# Reading an antibody interface with a SpoVG family protein

The starting design is an antibody Fv that sits against a SpoVG family protein from the Microgenomates group, gripping it mainly through CDR-H3, CDR-L1 and CDR-L3. All structures and binding effects here are computed, and only experiments could confirm them.

Target: MKILDTVKIKIRLKGIDDNPLAIVTLNLNDEIELRFCPILWKQSHTGLFFTMPSLKSHGFQNCVVILNEEEYKELQSKVMQEFLEKAKEHYYPDEFKKIEAAVNKEKEEELNIDELPI

Starting design: VH: EVKLEESGGGLVQAGGSMKLSCVASGFTFRDYYMNWVRQSPEKGLEWVAEIDIFSPDYATHYAESVKGRFSISRDDSRSTVYLQMNNLRAEDTGIYYCTREEKYFPWYMSYWGQGTSVTVSS VL: DIVLTQSPASLAVSPGQRATISCRPSESVLAKGLSLLNWFQQKPGQPPKLLIYAATTLESGVPARFTGSGSGTDFSLNIHPMEEDDIAMYFCQQSLSYPETFGGGTKLEIK

In silico complex, binder last:
Amino acid sequence: MKILDTVKIKIRLKGIDDNPLAIVTLNLNDEIELRFCPILWKQSHTGLFFTMPSLKSHGFQNCVVILNEEEYKELQSKVMQEFLEKAKEHYYPDEFKKIEAAVNKEKEEELNIDELPI
Amino acid sequence: EVKLEESGGGLVQAGGSMKLSCVASGFTFRDYYMNWVRQSPEKGLEWVAEIDIFSPDYATHYAESVKGRFSISRDDSRSTVYLQMNNLRAEDTGIYYCTREEKYFPWYMSYWGQGTSVTVSS
Amino acid sequence: DIVLTQSPASLAVSPGQRATISCRPSESVLAKGLSLLNWFQQKPGQPPKLLIYAATTLESGVPARFTGSGSGTDFSLNIHPMEEDDIAMYFCQQSLSYPETFGGGTKLEIK
């Protein structure tokens, strides 16, 4: 909630076959800058999502954790929306269609959590 | 054209020291993690050390077999990564490659040098 | 340490046929929906060259006849159609955890 009121999002786009596909910088209230946040292709380009930067160790660890899950999901949605707007102008139409399909497939998987009535 | 050129290998007595260098060109050196990987017939490919990009305090990581004996460093102004090897053992014999590694997840070694040969005699 | 077991140790394939090389990590290499399992080719007298990263992503300039598959703890490199230029050693490598580790290699030959 407070994050979304003050966040400024900067997106650097890479080549269509690169992973990460994009690198995001988040500016929080002009006081904190979160750098190197990736937009990642899932394996075989079956999804595309924003996440926090990771540190290699004995396994991986996120360098930054947003503790409010609802705020984090809203931030991810805002980043992906701004990414899609920039991507439409940057990539060839057939490439953008693949990007859009991968983003939509990721959204569908999120909505398939068991909150639906039967 | 991306190039990585290792040097400084050769023959050294057990217990001795040697410093390897790797000069990079054709890319922005300061933007890449650098590794040393060695190869021998007995052990195959073995990761040795890594250095990150965050000057001046660069984080470093080492294989357990070399920890305390080897030191990786870099000079971004010279586009060069180094491996200082001390208290060398016969099992350190092999071809030493420098590699560049992408700093973002998923991490991968995108290019390798030609290698420099190190022989540690008893 | 994550041990990578490659099989077979040696493989001979006729030109035009399919070569399949297996790599099995001792632990899952899955993180953030990606398997951090990479494939390298090493021709005689040359350093390793990256073919595939994140299990399935083809490095730029690598021919499309190379295909990576698998997830978690069971991976394959497929070469189809096999060409004489593909005679080499092939190594898998995991980049998820320190120490980074390599498979023992598979020698690919023309039959």
């Amino acid at each position: 909630m407070k994050i979304l009121d003050t966040v400024k999002i900067k997106i650097r786009l890479k080549g269509i076959d690169d992973n990460p596909l994009a690198i995001v910088t988040l500016n929080l209230n002009d006081e904190i800058e979160l750098r190197f946040c990736p937009i990642l292709w899932k394996q075989s380009h079956t999804g595309l999502f924003f996440t926090m930067p990771s540190l290699k160790s004995h396994g991986f660890q996120n360098c930054v954790v947003i503790l409010n899950e609802e705020e984090y999901k809203e931030l991810q949605s805002k980043v992906m929306q701004e990414f899609l707007e920039k991507a439409k102008e940057h990539y060839y139409p057939d490439e953008f269609k693949k990007i859009e399909a991968a983003v939509n497939k990721e959204k569908e998987e999120e909505l398939n959590i068991d909150e639906l009535p039967i | 054209e991306v190039k990585l050129e290792e040097s400084g290998g050769g023959l050294v007595q057990a217990g001795g020291s040697m410093k390897l260098s790797c000069v990079a060109s054709g890319f922005t050196f300061r933007d890449y993690y650098m590794n040393w990987v060695r190869q021998s017939p007995e052990k195959g490919l073995e990761w040795v050390a890594e250095i990150d990009i965050f000057s001046p305090d660069y984080a470093t990581h080492y294989a357990e077999s070399v920890k305390g004996r080897f030191s990786i460093s870099r000079d971004d102004s010279r586009s060069t990564v180094y491996l200082q090897m001390n208290n060398l053992r016969a099992e350190d014999t092999g071809i030493y490659y420098c590699t560049r590694e992408e700093k973002y997840f998923p991490w991968y070694m995108s290019y390798w040098g030609q290698g420099t040969s190190v022989t540690v005699s008893s | 340490d994550i041990v990578l077991t490659q099989s077979p140790a040696s493989l001979a394939v006729s030109p035009g046929q399919r070569a399949t090389i297996s790599c099995r990590p001792s632990e899952s290499v899955l993180a953030k929906g990606l398997s951090l399992l990479n494939w390298f080719q090493q021709k005689p007298g040359q350093p390793p060259k990256l073919l595939i990263y994140a299990a399935t992503t083809l490095e730029s300039g690598v021919p499309a006849r190379f295909t990576g598959s698998g997830s978690g703890t069971d991976f394959s490199l497929n070469i189809h159609p096999m060409e004489e230029d593909d005679i080499a050693m092939y190594f898998c490598q995991q980049s998820l955890s320190y120490p980074e580790t390599f498979g023992g290699g598979t020698k690919l030959e023309i039959k």

Numbering runs sequentially along each chain, and residues without a VH or VL prefix belong to the target.

VH E50, VH E101 and VL E100 form salt bridges with K56, while VH W107 lies along the loop that carries it. VH Y104 rests on P20, I23 and F36, and CDR-L1 reaches Q43 and F60. This design is the first parent sequence.

## 1. Bulkier side chains

What happens with VH Y104R plus VL K32F, S97Q and Y98W? Predicted binding is greatly reduced, and the complex cannot be modelled reliably. In the parent sequence, VL K32 hydrogen-bonds to T51, S54, N62 and the M52 backbone, which phenylalanine cannot do. Arginine at VH 104 may also be repelled by R12.

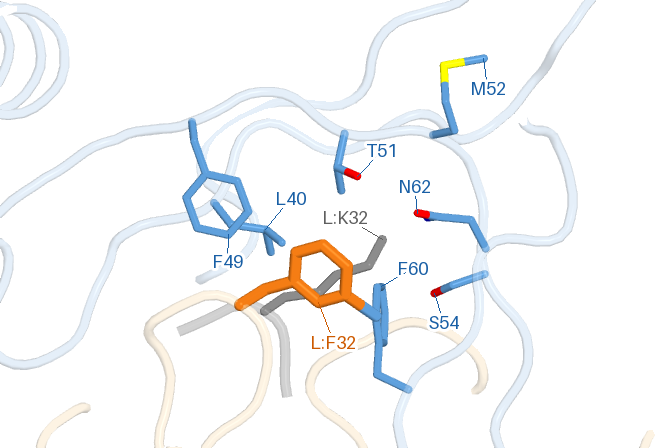
VL K32F beside T51, M52, S54 and N62, with the old side chain gray, the new one orange and target residues blue. Throughout, dashed lines are the polar contacts of just the one model drawn; a bond that most other predictions lack is treated as absent in the text.

## 2. Moving aromatic rings

How do VH F105Y, VL L34F and VL Y98I fare? They leave predicted binding much reduced, with the placement uncertain. VH F105 normally touches L40, where an added hydroxyl might lack a partner. Isoleucine may not reproduce the fit of VL Y98 against K56 and S57, and a ring at VL 34 could crowd K42 and Q43.

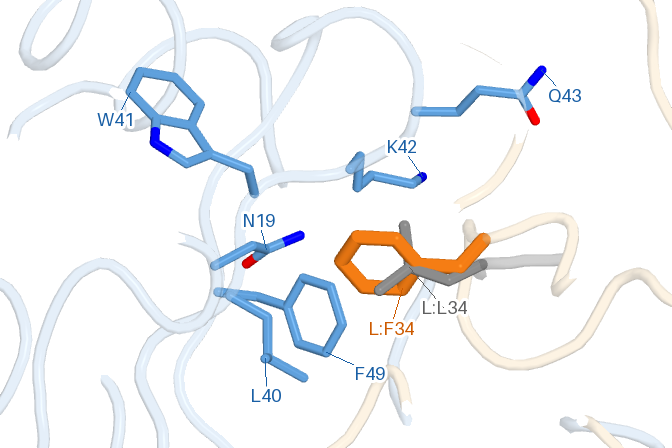
VL L34F near L40, K42 and Q43.

## 3. A more hydrophobic surface

Now take VH E101V and Y104W with VL Y53F and Y98L: what follows? Predicted binding is sharply reduced. No dependable structure emerges, but valine cannot keep the salt bridge to K56, and VL Y98 again loses its ring.

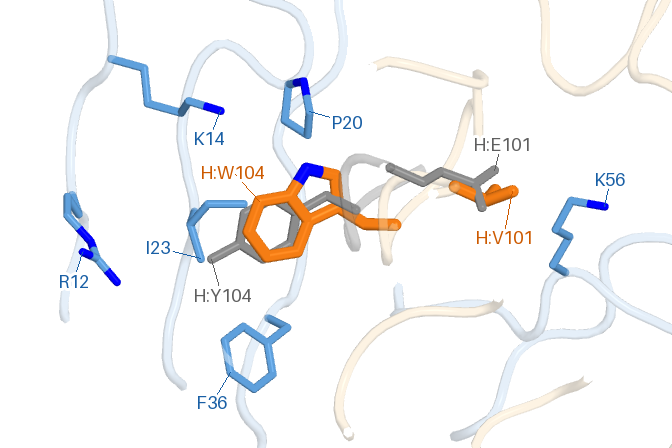
VH Y104W and E101V with R12, I23, F36 and K56.

## 4. Around F36 and N19

What about VH F54L, Y104F and Y108D with VL S97I? Predicted binding is reduced, and the new contacts are unclear. VH F54 and VH Y104 both lean on F36 in the parent sequence, so changing them together may disturb that patch. VH Y108 only grazes N19, leaving its role hard to judge.

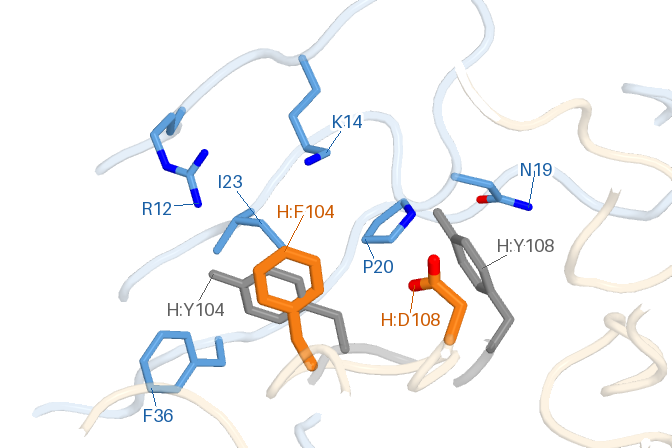
VH Y104F and Y108D near R12, N19 and F36.

## 5. Charges in CDR-H3

Where do VH K103R, Y104D and Y108W with VL Y53F lead? To heavily reduced predicted binding and no settled arrangement. Aspartate might seem a natural partner for R12, but it may be too short to replace the tyrosine's packing. Meanwhile, VH 103 stays positive near the basic R12 and K14.

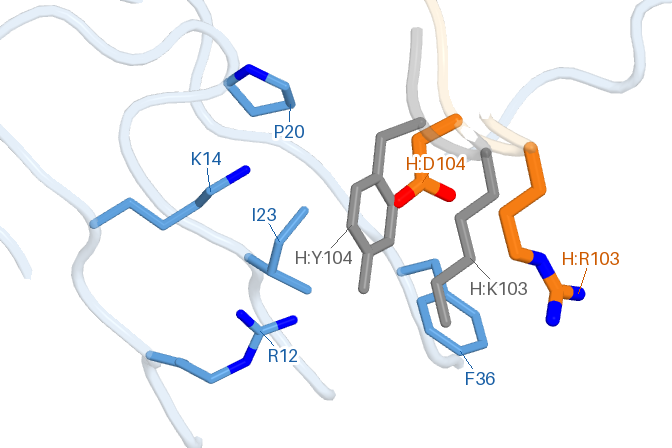
VH Y104D and K103R near R12, K14 and F36.

## 6. Smaller side chains

What do VH E101D, K103V and W107Y do alongside VL E100D? Predicted binding is essentially unchanged, so the parent sequence stays. VH V103 still touches F36, VL D100 keeps its bridge to K56, and VH Y107 lies against K56 and F60 while hydrogen-bonding to the S54 backbone.

VH D101 and VH E50 lose their bridges to K56, but VH Y104 gains a hydrogen bond to K14 and VH F105 reaches F60. Gains and losses appear to cancel.

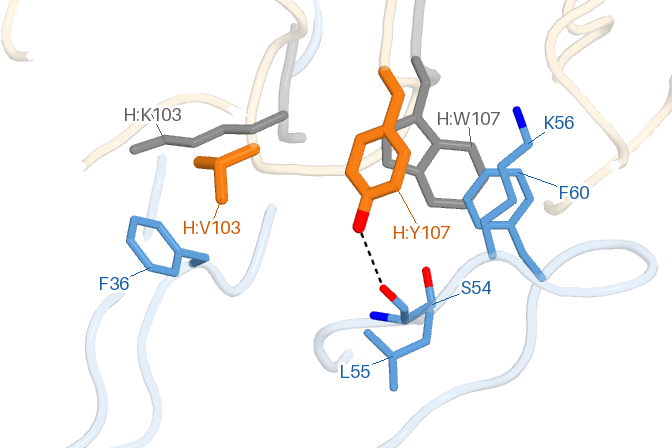
VH W107Y and K103V with F36, S54, K56 and F60.

## 7. Reworking CDR-L1

How does VH F105T combine with VL A31S, K32L and S35G? The result is reduced predicted binding, without a trustworthy model of the contacts. Leucine cannot supply the hydrogen bonds of VL K32, and threonine offers L40 less nonpolar surface than phenylalanine does.

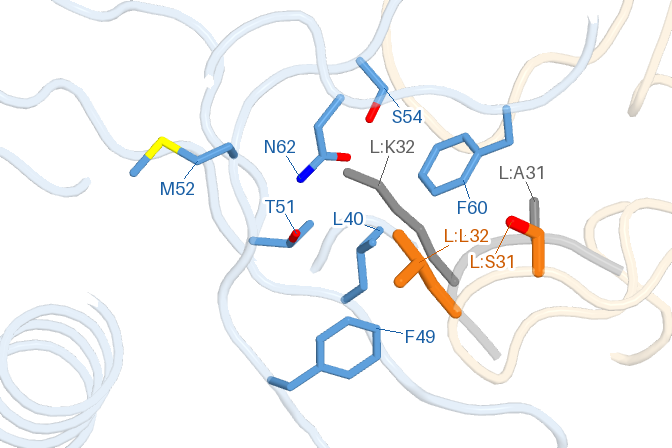
VL K32L and A31S near T51, S54, F60 and N62.

## 8. Near Q43 and H58

What if only VL changes, through S35T, T56N and S97F? Predicted binding is reduced here too, with the geometry unresolved. VL S97 sits against H58 and hydrogen-bonds to the G59 backbone, a spot that may not suit a large ring. The other mutations alter neighbours of Q43 and could share the blame.

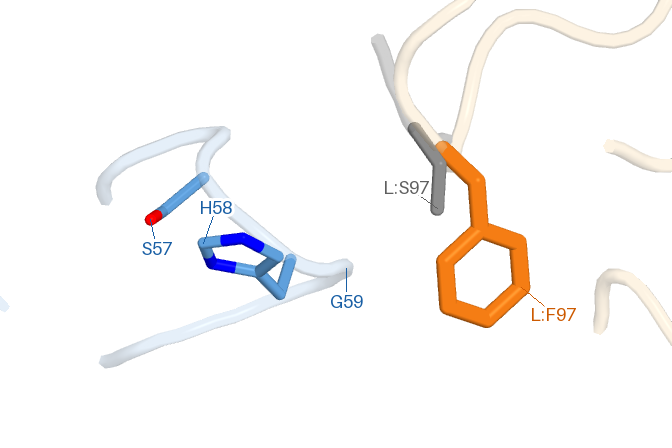
VL S97F beside S57, H58 and G59.

## 9. Rings and charges

Consider VH F105I and W107Q with VL K32D and Y53K: what would you expect? Predicted binding is reduced by a wide margin, and no clear binding mode appears. The rings that cover L40 and the K56 loop disappear together. Aspartate at VL 32 probably cannot reach the lysine's partners.

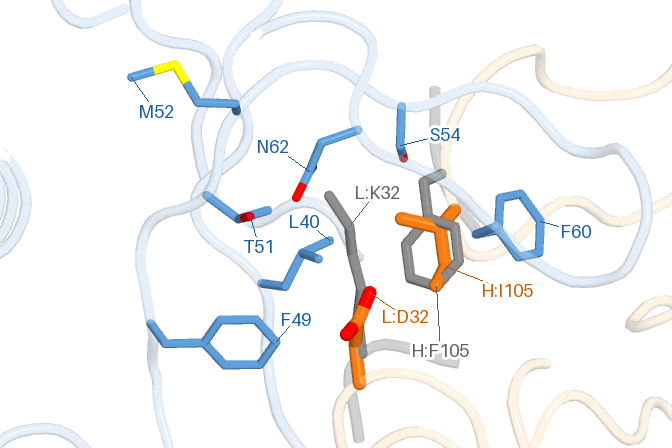
VL K32D and VH F105I with L40, T51, S54 and N62.

## 10. Across the VL loops

And VL A31S, T56S, L96F and E100A? Together they give strongly reduced predicted binding. The modelled placement is doubtful, but alanine necessarily gives up the VL E100 salt bridge to K56. Phenylalanine may also be too bulky where VL L96 meets G59 and F60.

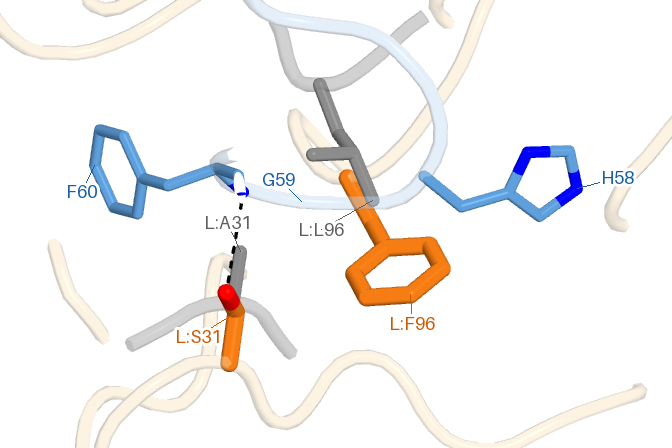
VL L96F and A31S near G59 and F60.

## 11. Both sides of the site

What comes of VH K103N and Y104W with VL L34H and Y98L? Predicted binding is again far reduced, with no firm structure to inspect. Tryptophan may fit poorly among P20, I23 and F36, and leucine may cover K56 and S57 less well than VL Y98 does.

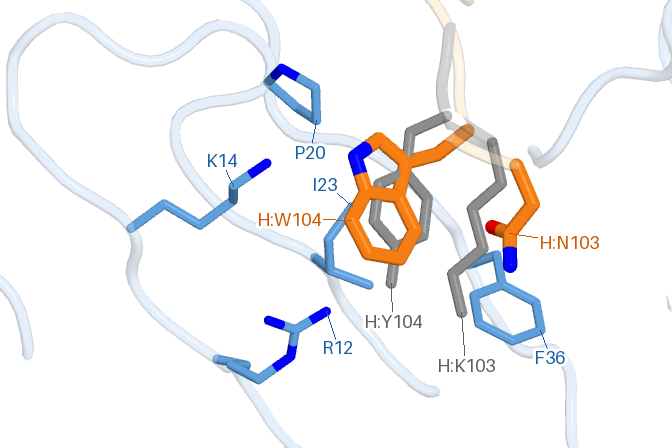
VH Y104W and K103N near P20, I23 and F36.

## 12. Acids and a proline

How does the design respond to VH E50D, Y104E and P106S with VL Y98L? Its predicted binding is severely reduced, and its orientation is uncertain. The shorter acid at VH 50 may miss K56, and losing proline may loosen CDR-H3. Every design replacing VL Y98 fares very poorly, though none changes it alone.

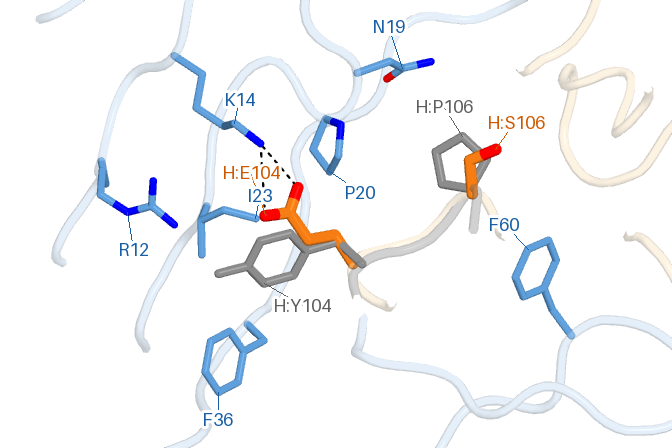
VH Y104E and P106S near R12, N19, P20 and F36.

## 13. Around K56 and N19

What is the effect of VH W107K with VL Y53N, T56S and E100W? A large reduction in predicted binding, with no credible placement. K56 loses an acidic partner and faces a lysine in place of a ring, so repulsion is a plausible cause.

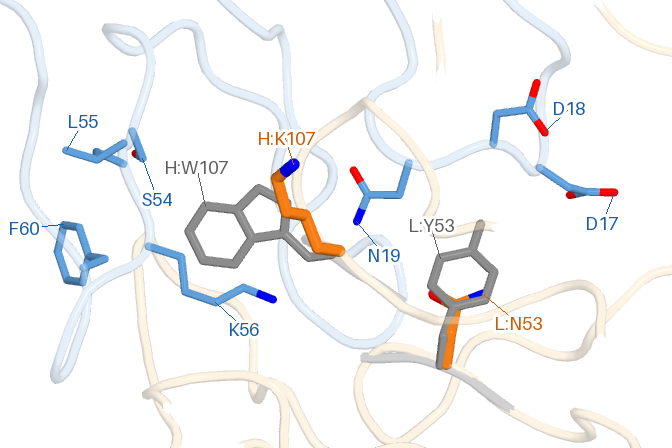
VH W107K and VL Y53N, laid onto the parent sequence's pose, near N19, K56 and F60.

## 14. Polar replacements

What about VH K103E and Y104Q with VL Y53E and L96N? Predicted binding is improved, and this design becomes the parent sequence.

The antibody shifts on the target. VH 103, formerly a lysine against F36, now forms salt bridges with R12 and K14 and touches I23. VH Q104 leaves the tyrosine's site, settling against P38 and P53 and hydrogen-bonding to S54 and the F36 backbone. VH D31 now meets F36.

There are costs: VL E53 gives up the hydrogen bond to N19, VL N96 only brushes F60, and VL K32 lets go of T51 and M52. Complementing the basic patch is a likely source of the gain, but no mutation is tested alone.

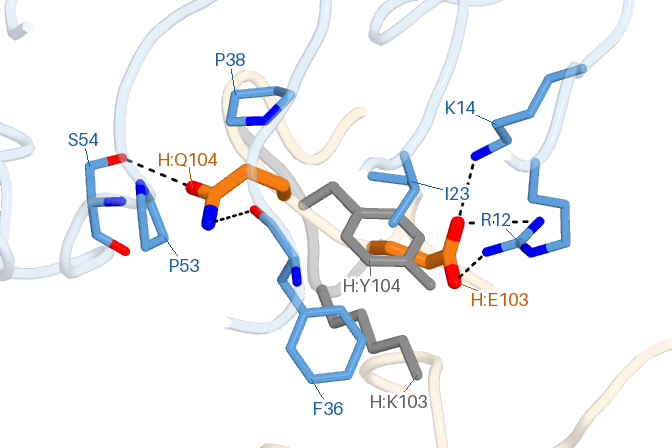
VH Y104Q and K103E with R12, K14, F36, P38 and S54.

## 15. Shorter acids and an amide

What do VH E101D, VL E27D and VL S35N bring to this new parent sequence? Predicted binding is improved, and these mutations are carried forward. VL N35 keeps the serine's backbone hydrogen bond to Q43 and adds one through its amide, which may explain the gain. VH D101 retains the K56 bridge, unlike in design 6, so its reach seems to depend on its surroundings. VL 27 has no lasting target contact before or after.

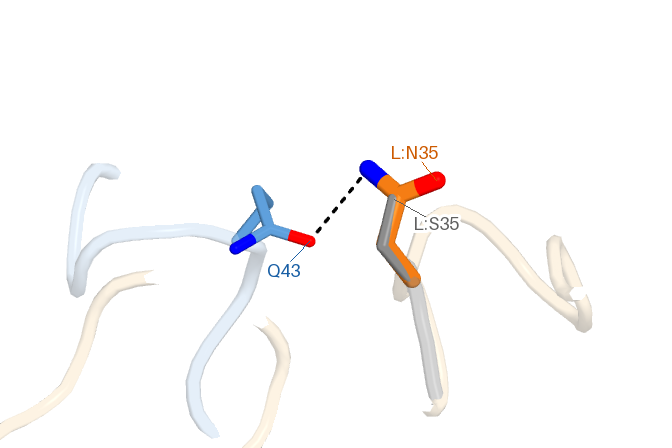
VL S35N beside Q43.

## What this target wants

Design 15 is the best overall, combining VH E101D, K103E and Y104Q with VL E27D, S35N, Y53E and L96N. Its predicted binding is greatly improved over the start, and its modelled interface carries moderate confidence.

Final design: VH: EVKLEESGGGLVQAGGSMKLSCVASGFTFRDYYMNWVRQSPEKGLEWVAEIDIFSPDYATHYAESVKGRFSISRDDSRSTVYLQMNNLRAEDTGIYYCTRDEEQFPWYMSYWGQGTSVTVSS VL: DIVLTQSPASLAVSPGQRATISCRPSDSVLAKGLNLLNWFQQKPGQPPKLLIEAATTLESGVPARFTGSGSGTDFSLNIHPMEEDDIAMYFCQQSNSYPETFGGGTKLEIK

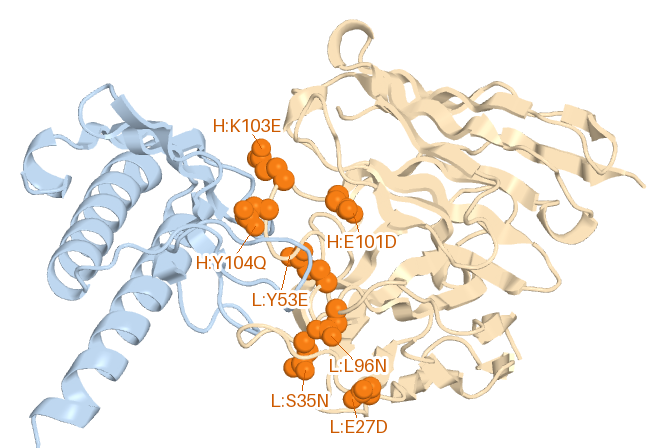
The whole final complex, with the target pale blue, the binder pale orange and side chains that differ from the start as orange spheres.

The predictions favor acids facing the target's basic residues: VH 50, VH 101 and VL 100 around K56, VH 103 at R12 and K14, and VH 31 at R35. Glutamine suits VH 104, where it can both pack and bond to the target's backbone. Asparagine at VL 35 and threonine at VL 56 supply hydrogen bonds to Q43.

They also favor rings at VH 105, VH 107 and VL 98 to cover L40, F60 and K56, and lysine at VL 32 to reach N62. Because every design changes several positions, the cautions remain inferences: avoid stripping those rings, putting positive charge beside R12 or K56, and replacing the acids around K56 with nonpolar side chains.